User: How does a small protein grip a site that combines an exposed strand edge, greasy side chains and scattered charges? The target is a DUF4156 domain-containing protein from unclassified Betaproteobacteria, and the binder is a 90-residue minibinder.

Target: MYKVIPAVCLLLLSACAEPARTADSVRITFRSPGEFCEGTGRSIAIERYNMKSKGGALKEALERNNGVPVIDAITRAVYGSESKSETQAAAVGTKACLNYFRGR

Starting binder: QSEEHKMALFYLAMKLLKKVRRLIREDGMSKREALRQKRDVMQEVDEELEEEAEAAAASSGAGAGVRTVPISRAQMERVWREVARRIRDD

A model of the two together, with the target as the first chain:
């Protein structure tokens, strides 16, 4: 008398556990607002600071944000600040990003 | 299109931009040469996103508010076209 083959069951369970269409899409993972703000948000703040430093208008910067409200918040904070360096602008933008999520 | 979905598209765009800019600034490629690397850049981002998803799953017991946003191949292609436009404007 033979027991059921565990290897076949394990393979079936693995296949069932995996997303059926991972090849048709990619997954963007967000662990927290803090992770987004400290990474992507900070980088955006630096880019907007550099745009402002070259004489770029706020309206022009906002048009690049594609209607994403948190990015608008970062942009407005950087343009409204008296930041003198990328580091200061990054801090201003990161704070605006975190405040955006707290105010929701 | 939810705000979360739009944030994911922006995150993807920034990852792609960073990689293309590195090819130009660090590897000395022209804009045209760097943009020809689309397949390699996209594959590298796919691998990084999978690693990030695996890392998030491994930390799920920490009580973190992990969110996963699916982005279709078609949307990723549209994001690439925007990245290419921005590179050309650099």
């Amino acid at each position: 008398m033979y027991k059921v083959i565990p290897a076949v069951c394990l393979l079936l369970l693995s296949a069932c556990a995996e997303p059926a269409r991972t090849a048709d899409s990619v997954r963007i993972t967000f662990r927290s607002p803090g992770e987004f703000c400290e990474g992507t948000g900070r980088s955006i703040a630096i880019e907007r600071y550099n745009m402002k430093s070259k004489g770029g208008a706020l309206k022009e910067a906002l048009e690049r944000n594609n209607g994403v409200p948190v990015i608008d918040a970062i942009t407005r904070a950087v343009y409204g600040s008296e930041s003198k360096s990328e580091t200061q602008a990054a801090a201003v933008g990161t704070k605006a990003c975190l405040n955006y999520f707290r105010g929701r | 299109q939810s705000e979360e979905h739009k944030m994911a598209l922006f995150y993807l765009a920034m990852k792609l931009l960073k990689k293309v800019r590195r090819l130009i600034r660090e590897d000395g490629m022209s804009k045209r040469e760097a943009l020809r690397q689309k397949r390699d850049v996209m594959q590298e981002v796919d691998e990084e996103l999978e690693e990030e998803a695996e890392a998030a799953a491994a930390s799920s017991g920490a009580g973190a508010g992990v969110r996963t946003v699916p982005i279709s191949r078609a949307q990723m292609e549209r994001v690439w076209r925007e990245v290419a436009r921005r590179i050309r404007d650099d």

Advisor: It has to replace the water there with suitable partners for both backbone and side chains. Every structure and binding outcome here is a computed prediction, with nothing measured in an assay.

The binder's strand pairs with the target's at Val26, Ile28 and Phe30. Its first helix lies across that strand and the neighbouring target helices, while its second helix flanks the strand. Each trial is compared with the baseline, the best design so far.

User: Would L49Y, in the second helix, bind better or worse than the starting design?

Advisor: Far worse, by prediction. The binder's Leu49 rests against the target's Val26 and Ile28, and with tyrosine there the complex has no reliable modelled arrangement. A rigid ring with a polar tip may fit poorly between these aliphatic side chains. Leucine stays.

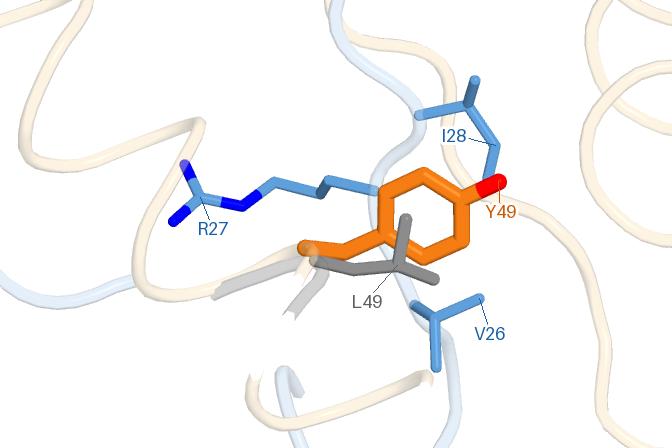
L49Y laid onto the earlier pose near target Val26, Arg27 and Ile28, with the old side chain gray, the new one orange and target residues blue. Throughout, dashed lines are the polar contacts of just the one model drawn; some don't hold up in repeat predictions, and the text doesn't count them.

User: What would R73E, in the third helix, do to the binder's hold?

Advisor: It would probably loosen it severely. The binder's Arg73 hydrogen-bonds to the backbone of target Ala23 and pairs backbone to backbone with Asp24. The variant has no convincing pose. Glutamate cannot donate a side-chain hydrogen bond as arginine does, and Asp24 may repel it, so arginine is kept.

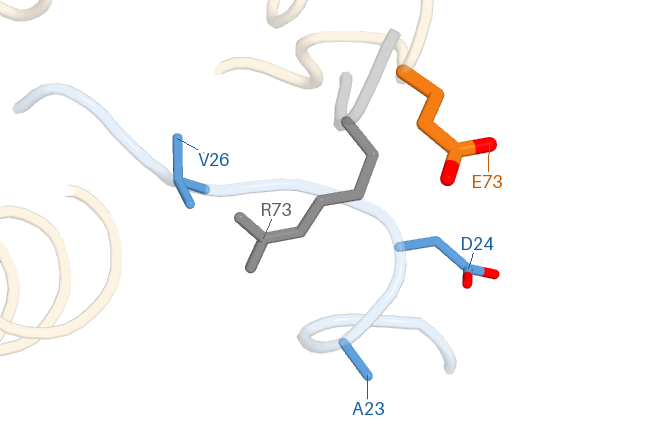
R73E laid onto the earlier pose beside target Ala23, Asp24 and Val26.

User: Is the interaction likely to be reinforced or undermined by Y11I?

Advisor: It is likely left as is. In the first helix, Tyr11 lies against the target's Ile28 and Phe30. Isoleucine keeps both contacts and adds Phe36, while the binder's Arg21 comes near the like-charged target Arg64. An aromatic ring appears unnecessary here, but the baseline is unchanged.

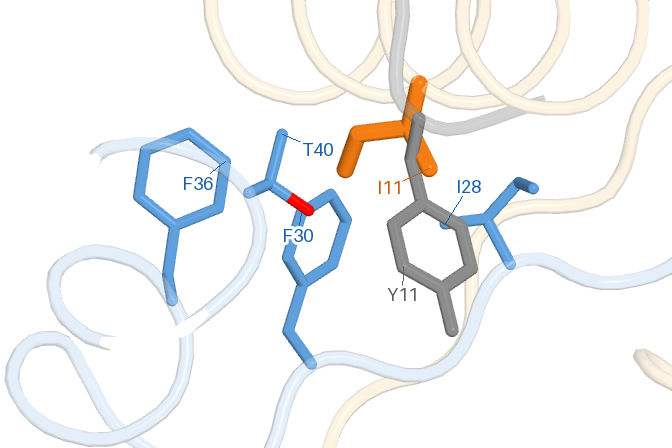
Y11I among target Ile28, Phe30, Phe36 and Thr40.

User: Is A55R a gain or a loss for binding?

Advisor: Seemingly neither, as computed. Ala55, in the second helix, only grazes the target's Arg31. Arginine puts a second positive charge nearby at little apparent cost, perhaps because these flexible side chains can turn toward water. It is not adopted.

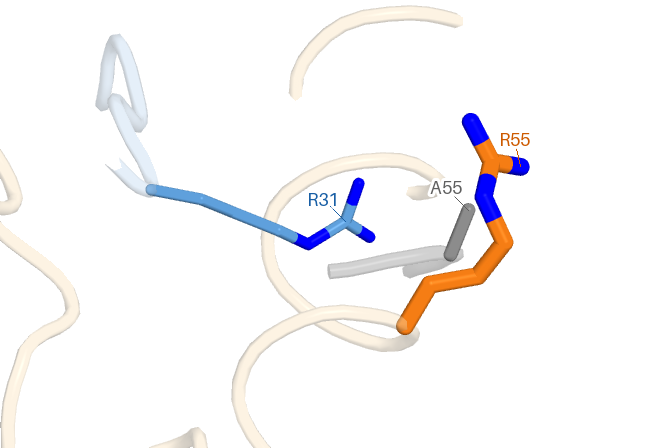
A55R next to target Arg31.

User: Do V66E and R67K together change the affinity?

Advisor: The predicted affinity is about equal. The binder's loop residue Val66 touches target Arg31, and glutamate there touches Thr29 as well. Lys67 keeps the backbone hydrogen bond that Arg67 makes with target Phe30. Elsewhere, binder Glu4 gains a salt bridge to Arg104 and binder Thr68 a hydrogen bond to Thr29. The extra contacts bring no net benefit, and neither mutation is kept.

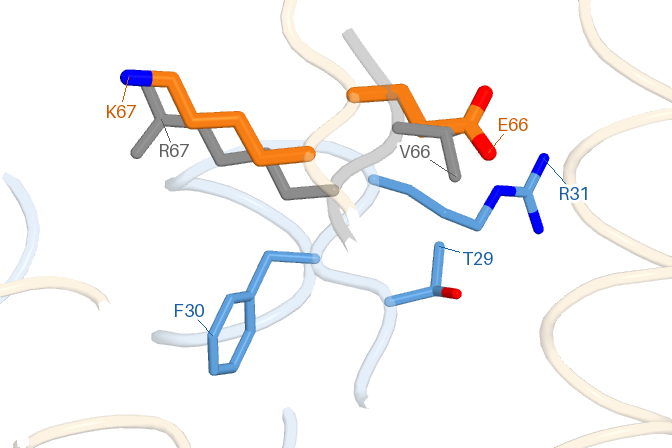
V66E and R67K alongside target Thr29, Phe30 and Arg31.

User: What would you expect E3D with I71D to do to binding strength?

Advisor: Probably weaken it, and the modelled pose changes. Glu3, in the first helix, touches target Pro69 and Tyr100, hydrogen-bonds to Tyr100 and forms a salt bridge with Arg104. Asp3 instead meets Thr40 and Ile44 and hydrogen-bonds to Ser43.

In the binder's strand, Ile71 pairs with target Val26 and leans on Ile28, whereas Asp71 has no lasting contact. A shorter reach at one position and a charge against a greasy surface at the other could each be responsible. Both mutations are dropped.

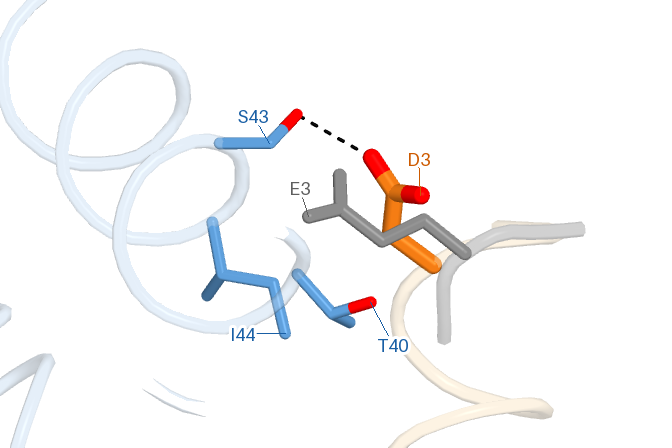
E3D near target Thr40, Ser43 and Ile44, with the old binder laid onto the new pose.

User: Would R21K with A53D bind better or worse than the baseline?

Advisor: Worse, in the prediction. The first helix's Arg21 forms a salt bridge with target Glu47, which lysine fails to maintain. Ala53, in the second helix, skims target Arg27 and Thr29. Aspartate gains a salt bridge to the former and a hydrogen bond to the latter, but the binder's Glu50 loses its own bridge to Arg27. Asp53 may merely displace an existing partner, though the two mutations' effects cannot be separated. Neither is retained.

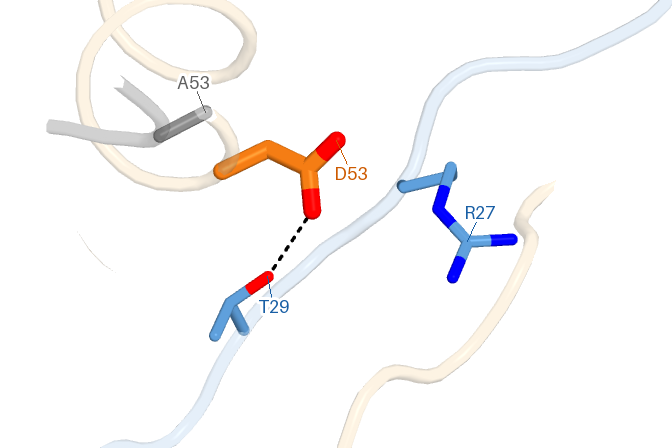
A53D beside target Arg27 and Thr29.

User: Would A55E tighten or loosen the hold on the target?

Advisor: The hold would probably tighten. Where Ala55 hardly reaches the target's Arg31, glutamate forms a salt bridge with it. Since arginine at this position makes no difference, the benefit plausibly comes from opposite charge more than from length. A55E joins the baseline.

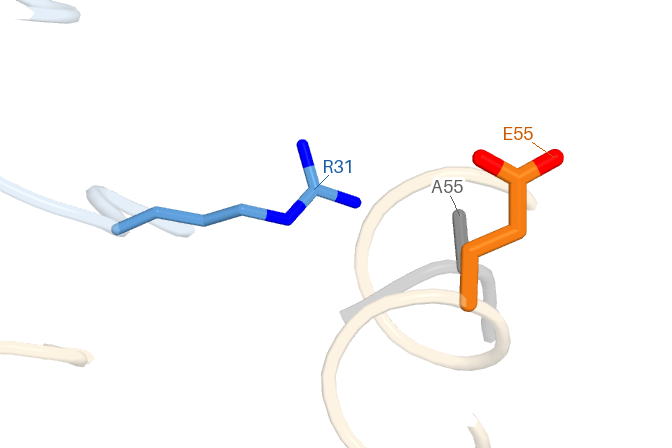
A55E next to target Arg31.

User: How is the interaction likely to respond to R67V?

Advisor: It is likely undermined. Valine preserves this strand position's backbone hydrogen bond with target Phe30, but binder Val69 loses contact with Phe30 and binder Glu3 with Pro69. Valine usually suits strands, and the contacts do not show why it unsettles these others. Arg67 remains.

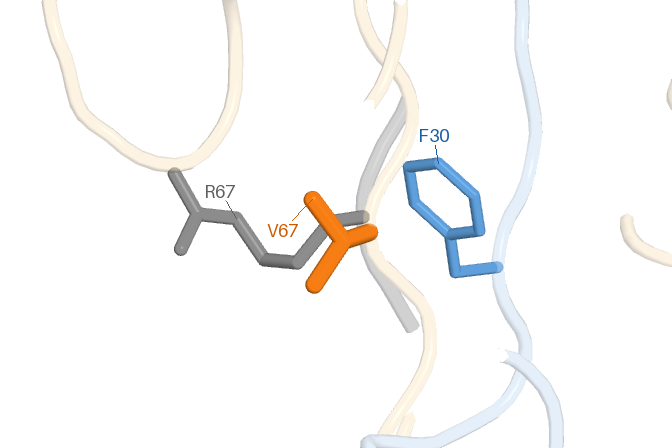
R67V beside target Phe30.

User: Does A8V count as a gain or a loss?

Advisor: A large predicted loss. Ala8, in the first helix, sits against the target's Ile28 and Phe30, and with valine the binder cannot be placed with confidence. The space may be too tight for two more methyl groups, and valine also suits helices less well. Alanine stays.

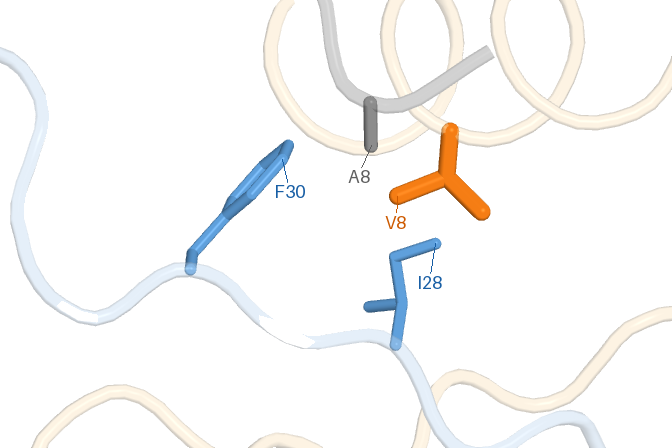
A8V by target Ile28 and Phe30.

User: Does A8S give higher or lower affinity than the baseline?

Advisor: Lower predicted affinity, though the drop is smaller than with valine. Serine still touches target Ile28 and Phe30, but the binder's Tyr11 loses Phe30. Serine probably fits while bringing a hydroxyl into greasy surroundings. The two results suggest a need for something both small and nonpolar, so Ala8 is kept.

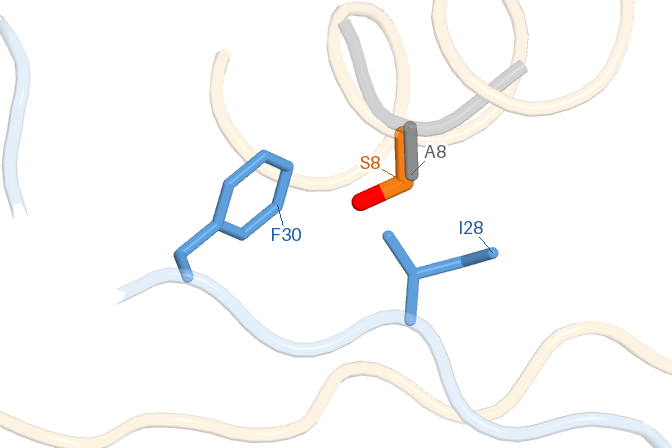
A8S by target Ile28 and Phe30.

User: What might L49D do to the strength of binding?

Advisor: Probably weaken it greatly. Leucine's packing against target Val26 and Ile28 gives way to a complex with no dependable pose. A carboxylate would have to shed water there with little in return, which may explain the result. The baseline stands.

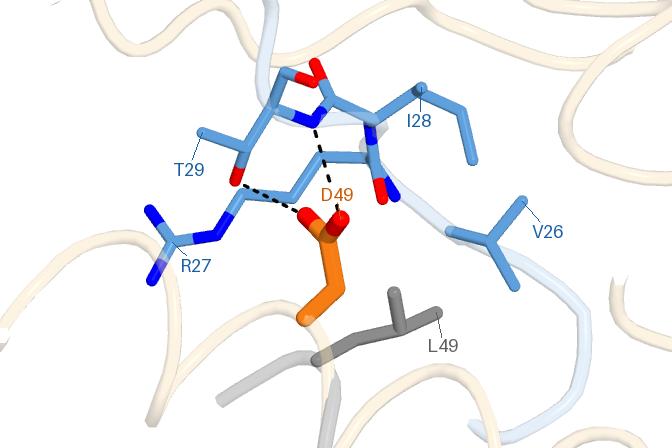
L49D near target Val26, Arg27, Ile28 and Thr29.

User: And would L49Q bind better or worse?

Advisor: Much worse, as modelled. Again no trustworthy pose replaces leucine's contacts with target Val26 and Ile28. Glutamine is neutral and near leucine in size, so charge or bulk alone cannot explain all three substitutions. The position seems to need a well-fitted, fully nonpolar side chain, and Leu49 stays.

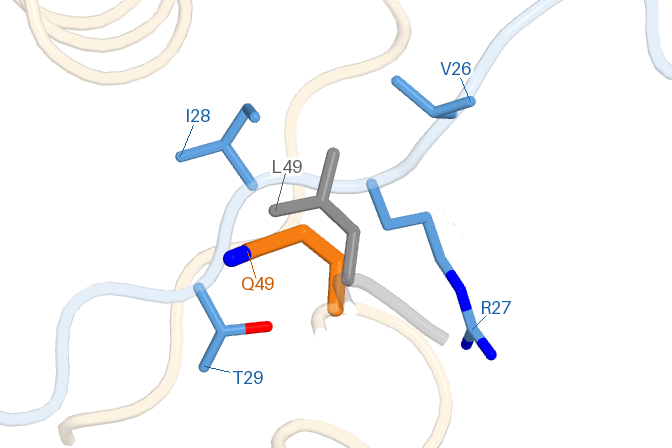
L49Q laid onto the earlier pose near target Val26, Arg27, Ile28 and Thr29.

User: How would A53M affect the hold?

Advisor: It probably stays the same. Methionine lies along target Arg27, which alanine only brushes. The binder's Tyr11 gains contact with Thr40 and its Ala56 with Arg31. However, its Glu3 slips off Tyr100, its Lys6 and Phe10 leave Val68, and its Arg21 nears the positive Arg64. These changes may cancel, and the mutation is not carried forward.

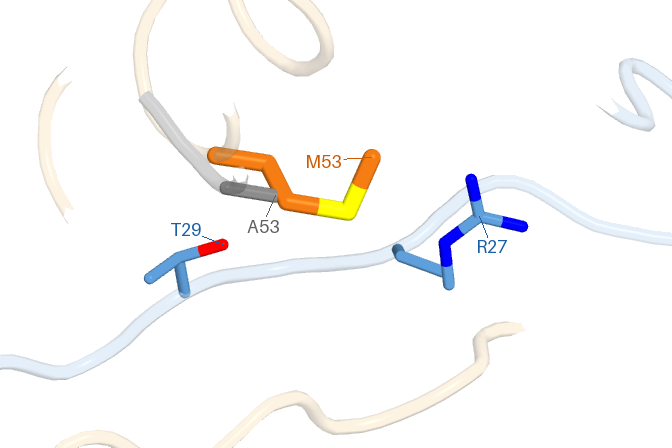
A53M beside target Arg27 and Thr29.

User: Are I71V and S72P together likely to reinforce or undermine the interaction?

Advisor: They likely reinforce it. Val71 keeps the strand's backbone hydrogen bond to target Val26 but gives up isoleucine's contact with Ile28, which the binder's Leu12 now touches. Pro72, like serine, scarcely meets target Asp24 and Ser25. Proline might stiffen the junction between the strand and the third helix, or valine might let the neighbours settle. Neither can be credited alone, and both enter the baseline.

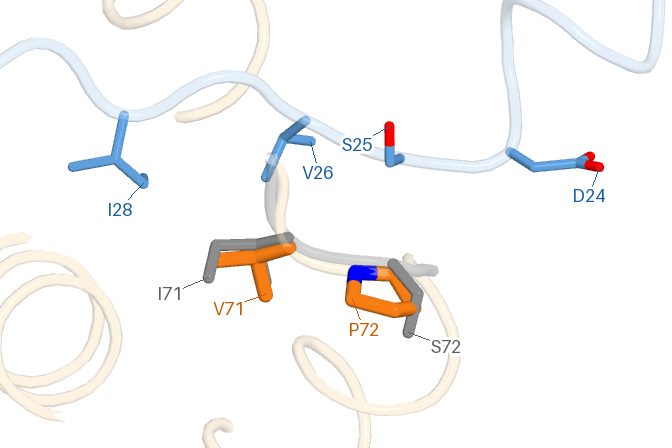
I71V and S72P along target Asp24, Ser25, Val26 and Ile28.

User: Is Y11K a gain or a loss for binding?

Advisor: A gain, according to the prediction. Lysine keeps tyrosine's contacts with target Ile28 and Phe30, adds Thr40 and hydrogen-bonds to the backbone of Thr29. The binder's Ala53 now rests on Arg27, while its Leu12 leaves Ile28. Lysine's hydrocarbon stem probably does the packing while its amino tip satisfies a backbone carbonyl, something isoleucine cannot do. Y11K is kept.

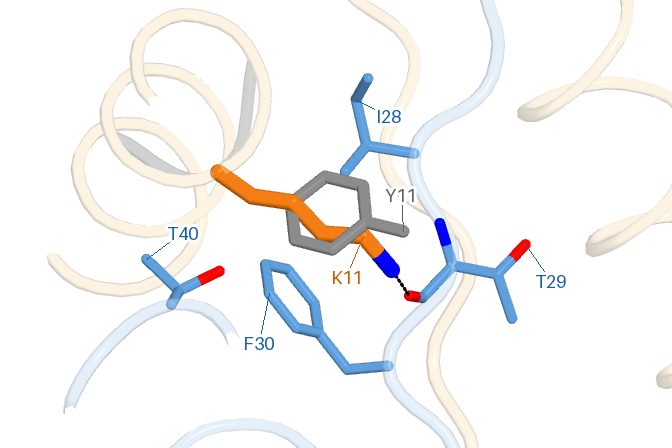
Y11K among target Ile28, Thr29, Phe30 and Thr40.

User: Which design comes out best overall?

Advisor: The one carrying Y11K, A55E, I71V and S72P, which is predicted to bind far better than the start, with a confidently modelled interface.

Final binder: QSEEHKMALFKLAMKLLKKVRRLIREDGMSKREALRQKRDVMQEVDEELEEEAEEAAASSGAGAGVRTVPVPRAQMERVWREVARRIRDD

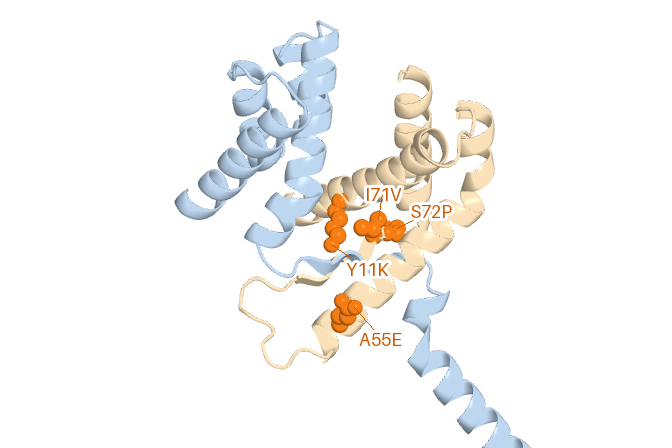
The whole final complex, with the target pale blue, the binder pale orange and side chains that differ from the start as orange spheres.

User: What does this target want from a binder?

Advisor: The predictions favor a strand paired through binder positions 67, 69 and 71 with target Phe30, Ile28 and Val26, followed by Arg73 at target Ala23 and Asp24. Around that strand they favor closely fitted nonpolar side chains, above all the binder's small Ala8 and aliphatic Leu49. Binder Lys11 adds a backbone hydrogen bond, and Met7, Phe10 and Met14 cover the target's helices, though those three are untested.

At the rim, the modelled salt bridges join binder Glu3, Arg21 and Glu50 to target Arg104, Glu47 and Arg27. Glutamate is favored at binder position 55, although its bridge to Arg31 is not evident in the final complex. Val71 and Pro72 are favored as a pair.

The predictions argue against extra bulk or polarity at binder positions 8 and 49, glutamate at 73 and valine at 67. They also favor judging the whole interface, since a new contact often comes at the cost of an old one.